Interviewer: The starting design is an antibody Fv against a bacterial muconolactone isomerase domain-containing protein.

The target sequence is: MPKTNGILTILSRKPSVNAEQIMKVMPAEIRATVKLYLEGKIQQWFMQADGGGVIFILNCKEVEEARGIIEGLPFSTESLVDEQYIPIGPLLPLGILLDDKKPE

The starting VH and VL are: VH: EVKLLESGGGLVQPGGSLKLSCAASGFDFLLNWMNWVRQAPGKGLEWIGEIDPAGTTINYTPSLKDKFIISRDNAKNTLYLQMIKVRSEDTALYYCVREFWFLNLILSWGQGTLVTVSA VL: QAVVTQESALTTSPGETVTLTCRSSTGAITNSNYANWVQEKPDHLFTGLIGGRNDRVPGVPARFSGSLIGDKAALTITGAQTEDEAIYFCALRYNDLLVFGGGTKLTVL

The two are predicted to dock like this:
């Protein structure tokens, strides 16, 4: 049985969005993101290495809850990004280490 | 109006020290990697190094490591370059350059401050 | 250390399309190199043009565009103007290292 304990969220800049739009919204985006982090809603965050967006690991169990959080962010309300939500959970097959000391 | 104003250049003897400043205004200093770039007479551009918005990550061109110390004072919106035991090949125009953190986008350049190393 | 190579000089005419290229000694240029293009006009007046994922710096004319072509980064000026006569530098990011090319002198006759 899959167990969800987080939502991986990928925010990708839309192809039509230019640098001016990002720079204008960025101060508000940072303040809102830091607030979510301090409220415990963001577990981790990362920039995508190719500069195309941001990745969050959210502390929620349902995609609709994650969507509600993310759609309140300035990048989302200004329609600057596309969002992808992926439920994630613990790596349950690691239990093999408890039954076999030399897994392959 | 975005402004980057370098200062502190001048004549210095070989083996001396010099500290350059760059006063920044008209943009969110805390959203920018700040960079030092130099151009020796008749030469191209040489990247010296960068410092992240928080001032916690500082990277240098490897061959220039230990010759320069980059720092920033975010309360004063000021970038610094400390030059250590200067040599004649350090004669150049020194530029303050901002890069928007999230986009890796080089934006504004200062007018440069001239450092002349002469005996 | 990586070497960034550019044409030393190019000549174009007003209204023509011209493409400047930037090559890395380490291999194909990707988006992770965040190719930046910088314009130098007399006397030592430097301005950013293109950077990141080929983003145009705010206020730069739309005739300037950046791209990746084959293994190289490219700056294209569509409909060159006499005021575009300048030296153009490419800068490539290699993780925590930034390297400038030698610059291309563009003449517009």
């Amino acid at each position: 049985m899959p167990k969800t304990n987080g939502i991986l969220t990928i925010l990708s800049r839309k192809p039509s969005v230019n640098a001016e739009q990002i720079m204008k919204v960025m101060p508000a985006e940072i303040r809102a993101t830091v607030k979510l982090y301090l409220e415990g809603k963001i577990q981790q965050w990362f920039m995508q290495a190719d500069g195309g967006g941001v990745i969050f690991i959210l502390n929620c169990k349902e995609v609709e809850e994650a969507r509600g959080i993310i759609e309140g962010l300035p990048f989302s309300t200004e329609s600057l990004v596309d969002e992808q939500y992926i439920p994630i959970g613990p790596l349950l097959p690691l239990g093999i280490l408890l039954d076999d000391k030399k897994p392959e | 109006e975005v402004k980057l104003l370098e200062s502190g250049g001048g004549l210095v003897q070989p083996g001396g020290s010099l500290k350059l400043s760059c006063a920044a205004s008209g943009f969110d200093f805390l959203l920018n990697w700040m960079n030092w770039v130099r151009q020796a007479p008749g030469k191209g551009l040489e990247w010296i190094g960068e410092i992240d918005p928080a001032g916690t990550t500082i990277n240098y061109t490897p061959s220039l490591k230990d010759k320069f110390i980059i720092s920033r004072d975010n309360a004063k919106n000021t970038l610094y370059l400390q030059m250590i035991k200067v040599r004649s090949e350090d004669t150049a125009l020194y530029y303050c350059v901002r890069e928007f953190w999230f986009l890796n986008l080089i934006l504004s350049w200062g007018q440069g401050t001239l450092v002349t190393v002469s005996a | 250390q990586a070497v960034v190579t550019q044409e030393s000089a190019l000549t174009t005419s007003p209204g023509e399309t011209v493409t400047l290229t930037c090559r890395s000694s380490t291999g194909a240029i990707t988006n992770s190199n965040y190719a930046n293009w910088v314009q130098e006009k007399p006397d030592h007046l430097f301005t950013g043009l293109i950077g990141g994922r080929n983003d145009r710096v705010p206020g730069v004319p739309a005739r300037f565009s950046g791209s990746l072509i084959g293994d190289k980064a490219a700056l294209t000026i569509t409909g060159a103007q006499t005021e575009d006569e300048a030296i153009y530098f490419c800068a490539l990011r290699y993780n925590d290292l930034l390297v400038f090319g030698g610059g291309t002198k563009l003449t517009v006759l």

How does this design sit on the target?

Designer: Every structure and outcome here is a prediction, with no binding measurements behind it. Numbering runs sequentially along each chain. VH covers a largely hydrophobic helical surface. In CDR-H1, VH L31 rests on target P27 and I30, while VH F100, W101, F102 and L103 in CDR-H3 spread over target A19, I22, M23, M26 and nearby M47.

VL handles the more polar side. VL Y34 and R53 hold the target loop from A49 to G52, VL D55 pairs with target R13, and VL P58 lies against target E20 and M23.

Interviewer: The first variant is VL D55I. What does that do?

Designer: The aspartate forms a salt bridge with target R13 and touches A19. With isoleucine, predicted affinity is lower, so the starting design stays as the baseline. The new side chain lies against target R13, N18 and A19, but that contact probably cannot repay the lost charge pair.

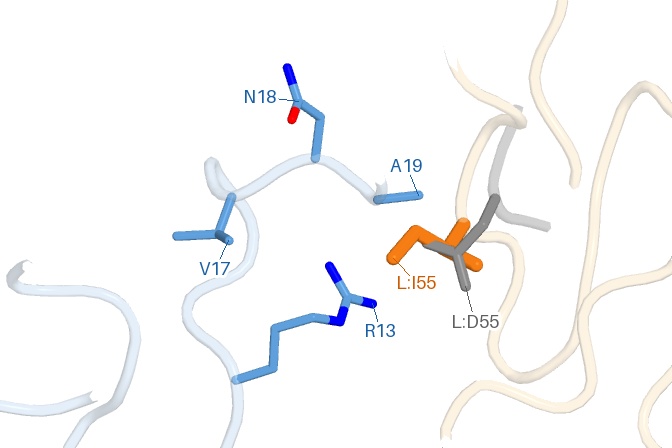
VL D55I is shown with the old side chain in gray, the new one in orange, and target R13, V17, N18 and A19 in blue. Throughout, dashed lines are the polar contacts of just the one model drawn; only those that persist from model to model count as bonds in the text.

Interviewer: What about VH L103M/L105I with VL R53M?

Designer: VH L103 sits on target A19, I22 and M23, and VH L105 grazes A19. VL R53 lies along target D50 to G52, making a salt bridge and a backbone hydrogen bond with D50, though it is also near the like-charged target R13. Predicted affinity comes out lower.

VH M103 keeps the same partners and VH I105 reaches target M23, but VL M53 has no lasting contact. Losing the arginine's hold on the loop is a plausible cause, although the swaps are not separated.

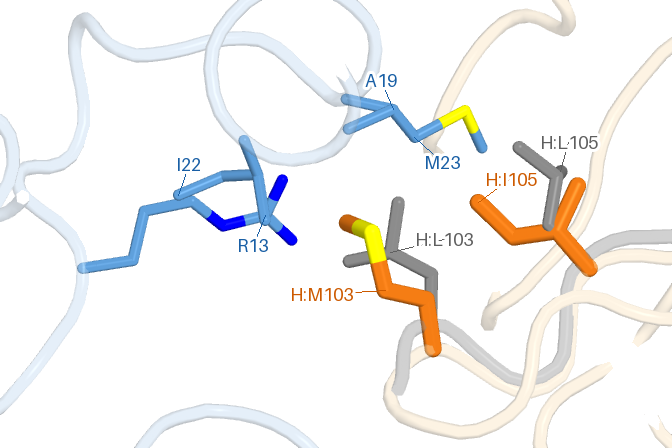
VH L103M/L105I appears beside target R13, A19, I22 and M23.

Interviewer: And VH L31M?

Designer: The leucine rests on target P27 and I30. This swap gives higher predicted affinity and becomes the baseline. Methionine keeps those contacts and adds target M26, so its longer, flexible side chain seems to fit the helix better. Nearby, VH W101 shifts from target M26 and M47 to I30.

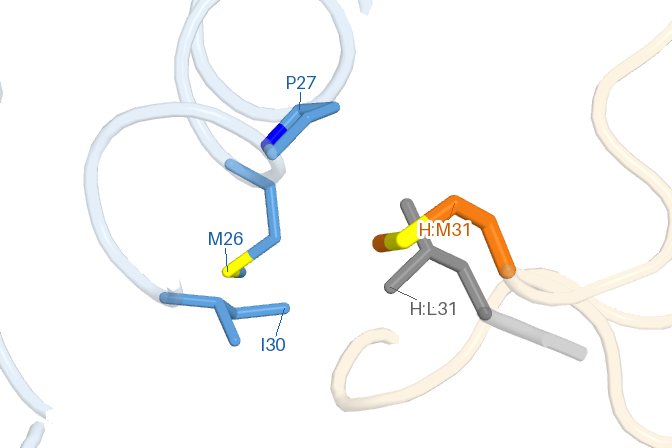
VH L31M is drawn with target M26, P27 and I30.

Interviewer: How does VH F100Y/W101P with VL Y34F/L98W fare?

Designer: VH F100 lies on target M23 and M26, and VH W101 on I30. VL Y34 touches target D50 and G51 and hydrogen-bonds to the backbone of A49 and G51, while VL L98 has no stable contact. Predicted affinity is higher, and all four swaps carry forward.

VH Y100 and VL F34 keep the old packing, though the latter gives up the hydrogen bonds. VH P101 only brushes target M47, VL W98 stays off the target, and VH F102 moves from target M47 to I30. Proline may reshape CDR-H3 helpfully, but no single swap can take the credit.

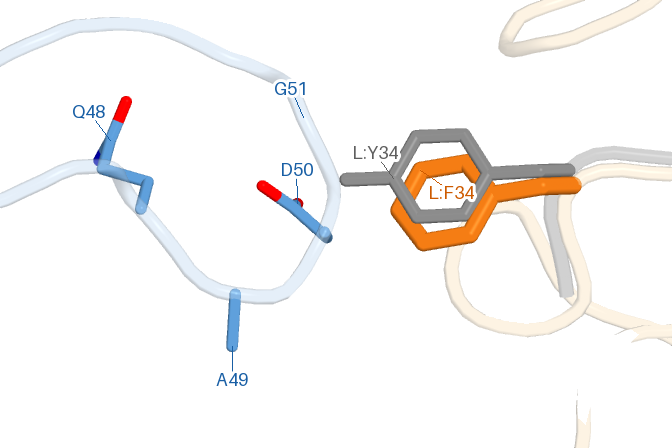
VL Y34F is shown beside target Q48, A49, D50 and G51.

Interviewer: What happens with VH L105I alone?

Designer: The leucine just grazes target A19 and M23. Predicted affinity is lower than the baseline's. Isoleucine grazes the same residues, while VH F102 gains target M47 and VH L107 gains M23, so the contacts do not explain the drop.

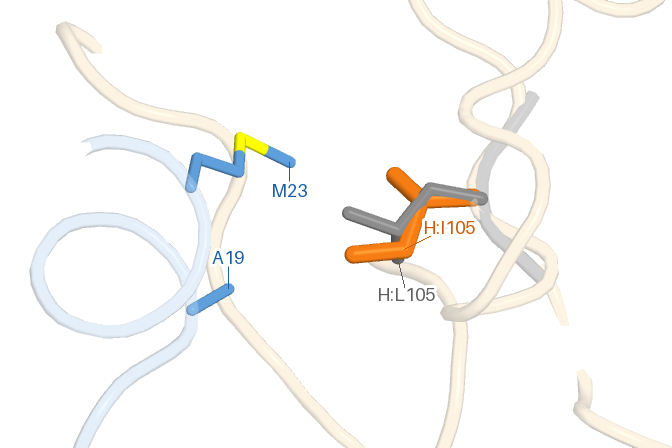
VH L105I is drawn with target A19 and M23.

Interviewer: And VH T56S/L105I together with VL R56K?

Designer: VH T56 makes no regular contact, VH L105 skims target A19 and M23, and VL R56 skims A19. Again predicted affinity is lower, and the baseline stands. The new residues contact the target much as the old ones do. The result resembles VH L105I alone, so that swap may be responsible.

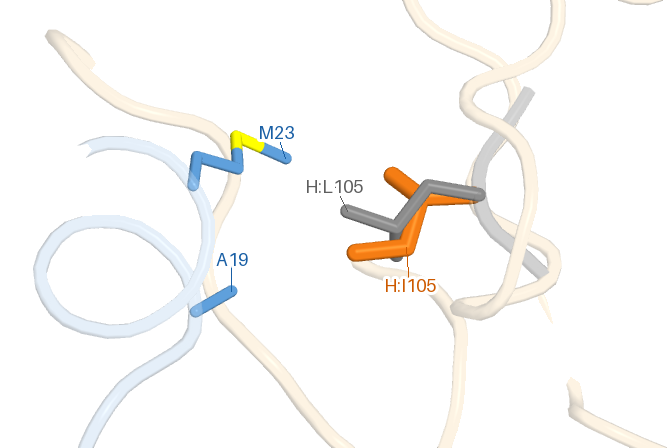
The VH L105I swap of this variant appears with target A19 and M23.

Interviewer: What does VL R56K do by itself?

Designer: The arginine has only a glancing contact with target A19. Predicted affinity is essentially unchanged, and the swap is not kept. Lysine preserves both the charge and the faint contact, which probably explains the indifference.

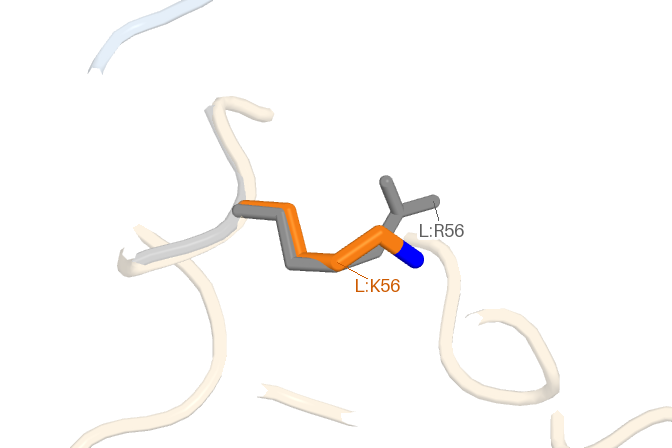
VL R56K is shown with no target residue near enough to draw.

Interviewer: How about VL P58Y?

Designer: The proline lies against target E20 and M23. Tyrosine leaves predicted affinity far lower. It still touches target E20 but loses M23. A compact, rigid proline may both fit this spot and set the local backbone shape in a way a large aromatic cannot.

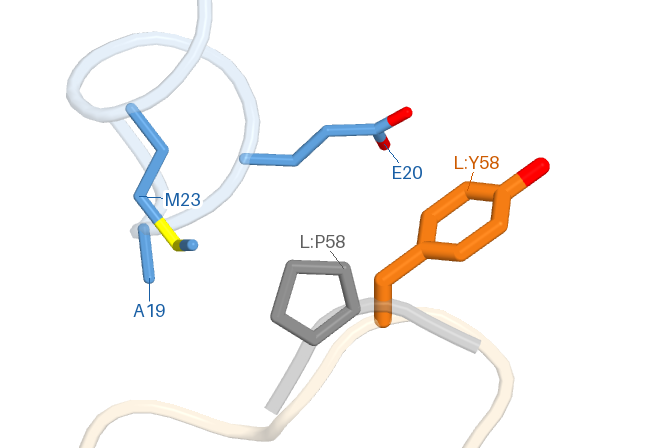
VL P58Y appears with target A19, E20 and M23.

Interviewer: Take VH Y100I/L105S/L107I with VL F34W. What follows?

Designer: VH Y100 covers target M23 and M26, VH L105 skims A19 and M23, and VH L107 skims M23. VL F34 rests on target D50 and G51. Predicted affinity is far lower. The complex cannot be modelled reliably, so the new contacts are unknown. Removing an aromatic ring from the helix while enlarging the one at the loop could disturb both patches.

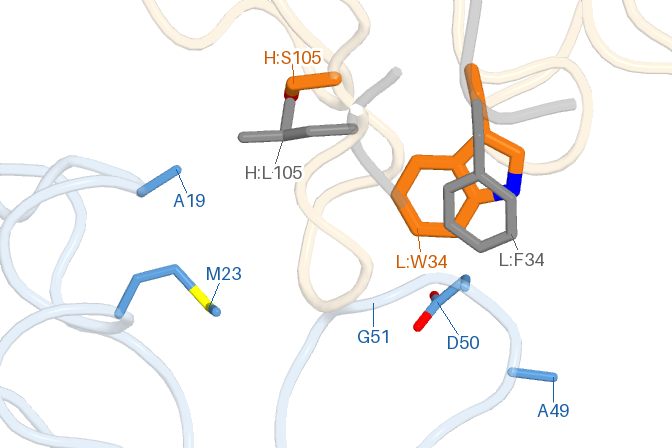
VL F34W and VH L105S are shown with target A19, M23, A49, D50 and G51.

Interviewer: What about VH F102Y with VL S32P/R53G/D55E?

Designer: VH F102 sits on target M26 and I30, and VL S32 brushes A49 and D50. VL R53 and D55 form the salt bridges to target D50 and R13, respectively. Here too predicted affinity is far lower, with no trustworthy binding arrangement. Glycine cannot replace the arginine's charge pair, but any of the other swaps may contribute.

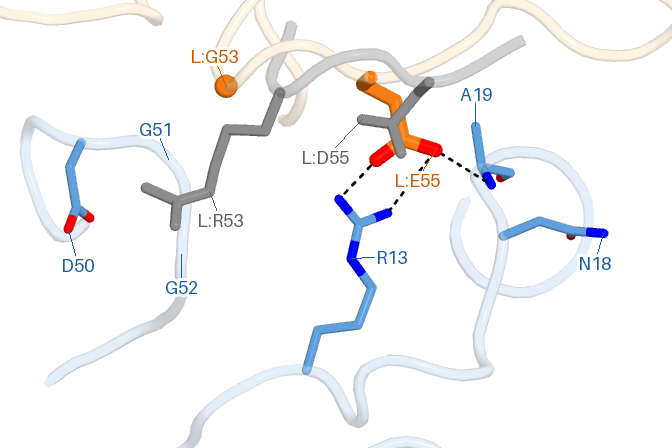
VL R53G/D55E is drawn with target R13, N18, A19 and D50 to G52.

Interviewer: And VH Y100W/F102E with VL R53L/D55E?

Designer: The VH aromatics together cover target M23, M26 and I30, while VL R53 and D55 pair with target D50 and R13. This variant has far lower predicted affinity, and its placement is too uncertain to read contacts from. Chemically, it offers a carboxylate to a hydrophobic patch and leucine to an acidic loop, both likely mismatches.

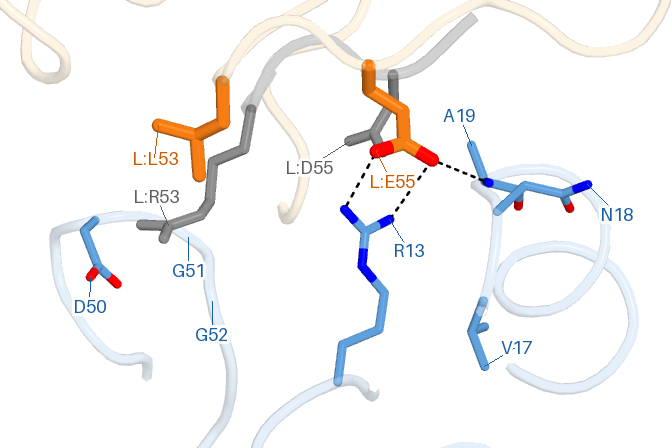
VL R53L/D55E appears with target R13, V17 to A19 and D50 to G52.

Interviewer: How does VH W33S/L105I with VL R56K come out?

Designer: VH W33 has no persistent target contact, VH L105 grazes target A19 and M23, and VL R56 grazes A19. Predicted affinity is higher, and all three swaps enter the baseline.

The contacts stay much the same and offer no explanation. Since the other two swaps do not help in earlier variants, VH W33S is the likely difference, perhaps by giving the neighbouring loops room to settle. It is not tried alone, so the gain may need the combination.

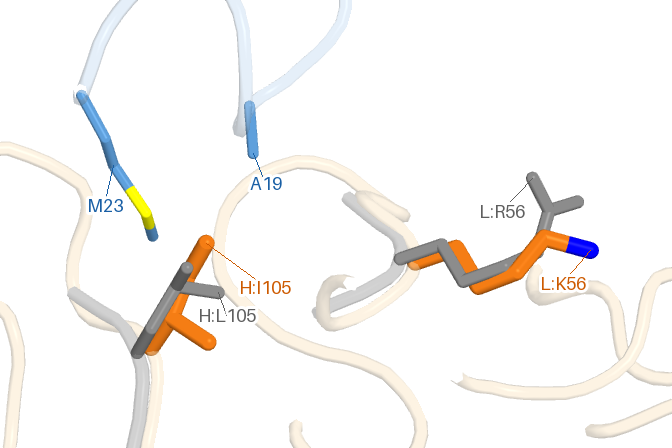
VH L105I and VL R56K are shown with target A19 and M23.

Interviewer: What happens with VH Y100R and VL S32F/P58K?

Designer: VH Y100 lies on target M23 and M26, VL S32 brushes A49 and D50, and VL P58 now touches just E20. Predicted affinity ends up far lower.

VL F32 makes fuller contact with target A49 and D50, but VH R100 keeps only M23 and VL K58 loses its hold. VH M31 also comes away from target M26, P27 and I30. That loss of hydrophobic packing probably outweighs anything gained at the loop.

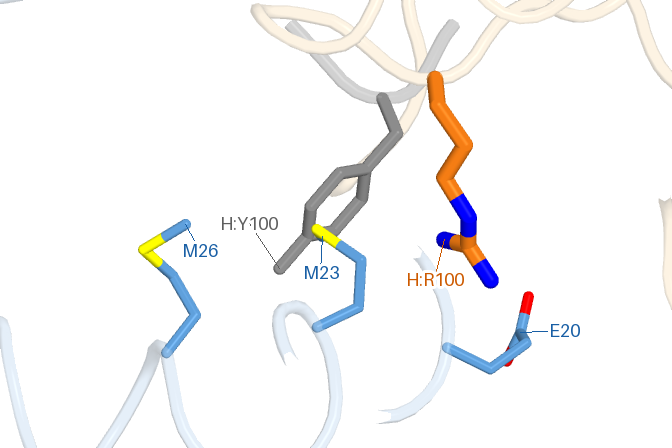
VH Y100R is drawn with target E20, M23 and M26.

Interviewer: And VL S32W/F34H/D55E/P58N?

Designer: In the baseline, VL S32 skims target A49 and D50, VL F34 rests on D50 and G51, VL D55 pairs with R13 and touches A19, and VL P58 meets E20. The result is far lower predicted affinity.

Locally, the new contacts look attractive. VL W32 lies against the loop, VL E55 keeps the salt bridge, and VL H34, E55 and N58 hydrogen-bond to target A49, A19 and E20, respectively. However, VH M31 and F102 lose target I30, and VH Y100 loses M26. The VL swaps may shift the binder at the expense of VH packing.

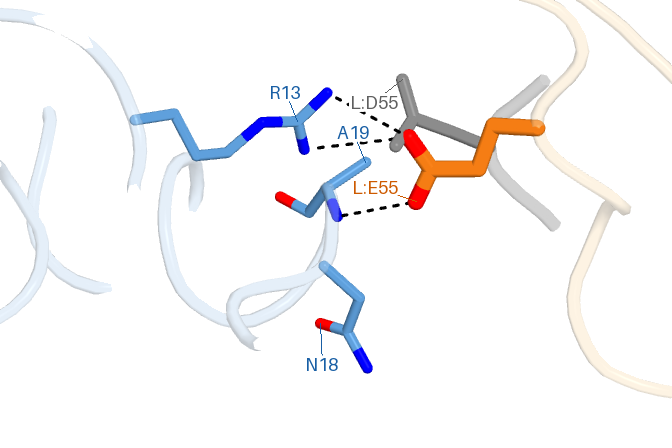
VL D55E appears with target R13, N18 and A19.

Interviewer: What about VH L107F with VL F34K/R53Y?

Designer: VH L107 only brushes target M23. VL F34 rests on target D50 and G51, and VL R53 pairs with D50 while lying along G51 and G52. Against the baseline, predicted affinity is far lower.

VH F107 settles on target M23, and VL Y53 stays on the glycines, hydrogen-bonding to the G52 backbone. But the salt bridge to target D50 is gone, and VL K34 hardly reaches A49. A positive charge elsewhere near the loop apparently does not replace the arginine, though VH M31 losing target M26 and VH L103 losing M23 may also matter.

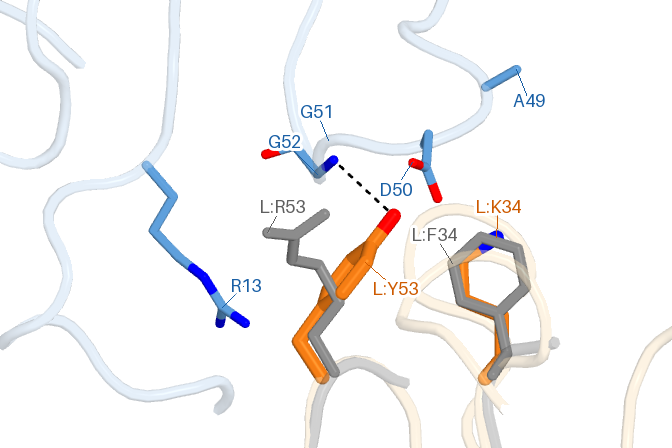
VL F34K/R53Y is shown with target R13 and A49 to G52.

Interviewer: Which design is best overall?

Designer: The one carrying VH L31M/W33S/F100Y/W101P/L105I and VL Y34F/R56K/L98W. Its predicted affinity is far higher than the starting design's, and its interface is modelled with confidence.

Its sequence is: VH: EVKLLESGGGLVQPGGSLKLSCAASGFDFLMNSMNWVRQAPGKGLEWIGEIDPAGTTINYTPSLKDKFIISRDNAKNTLYLQMIKVRSEDTALYYCVREYPFLNIILSWGQGTLVTVSA VL: QAVVTQESALTTSPGETVTLTCRSSTGAITNSNFANWVQEKPDHLFTGLIGGRNDKVPGVPARFSGSLIGDKAALTITGAQTEDEAIYFCALRYNDLWVFGGGTKLTVL

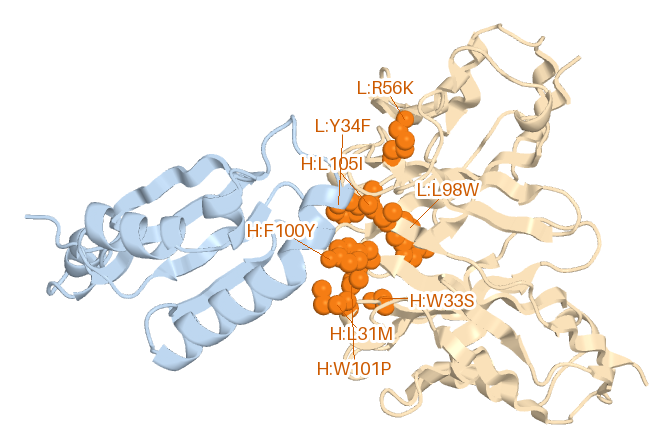
The whole final complex shows the target in pale blue, the binder in pale orange, and side chains that differ from the start as orange spheres.

Interviewer: So what does this target want from a binder?

Designer: The predictions favor hydrophobic cover over the target's helical surface from A19 to I30. That means a flexible methionine at VH 31, aromatic rings at VH 100 and 102, and an aliphatic side chain at VH 103. Beside that patch they favor matched charges, with VL R53 facing target D50 and VL D55 facing target R13. Phenylalanine at VL 34 suits the target's D50 and G51, and a compact proline at VL 58 suits its E20. Positions with little direct contact, such as VH 33, may help in combination.

They disfavor giving up either salt bridge, replacing VL P58, or putting charge on the CDR-H3 aromatic positions, though much of that evidence comes from combined swaps. Extra contacts or hydrogen bonds at the VL side are not expected to pay when VH loses its packing on target M26 and I30.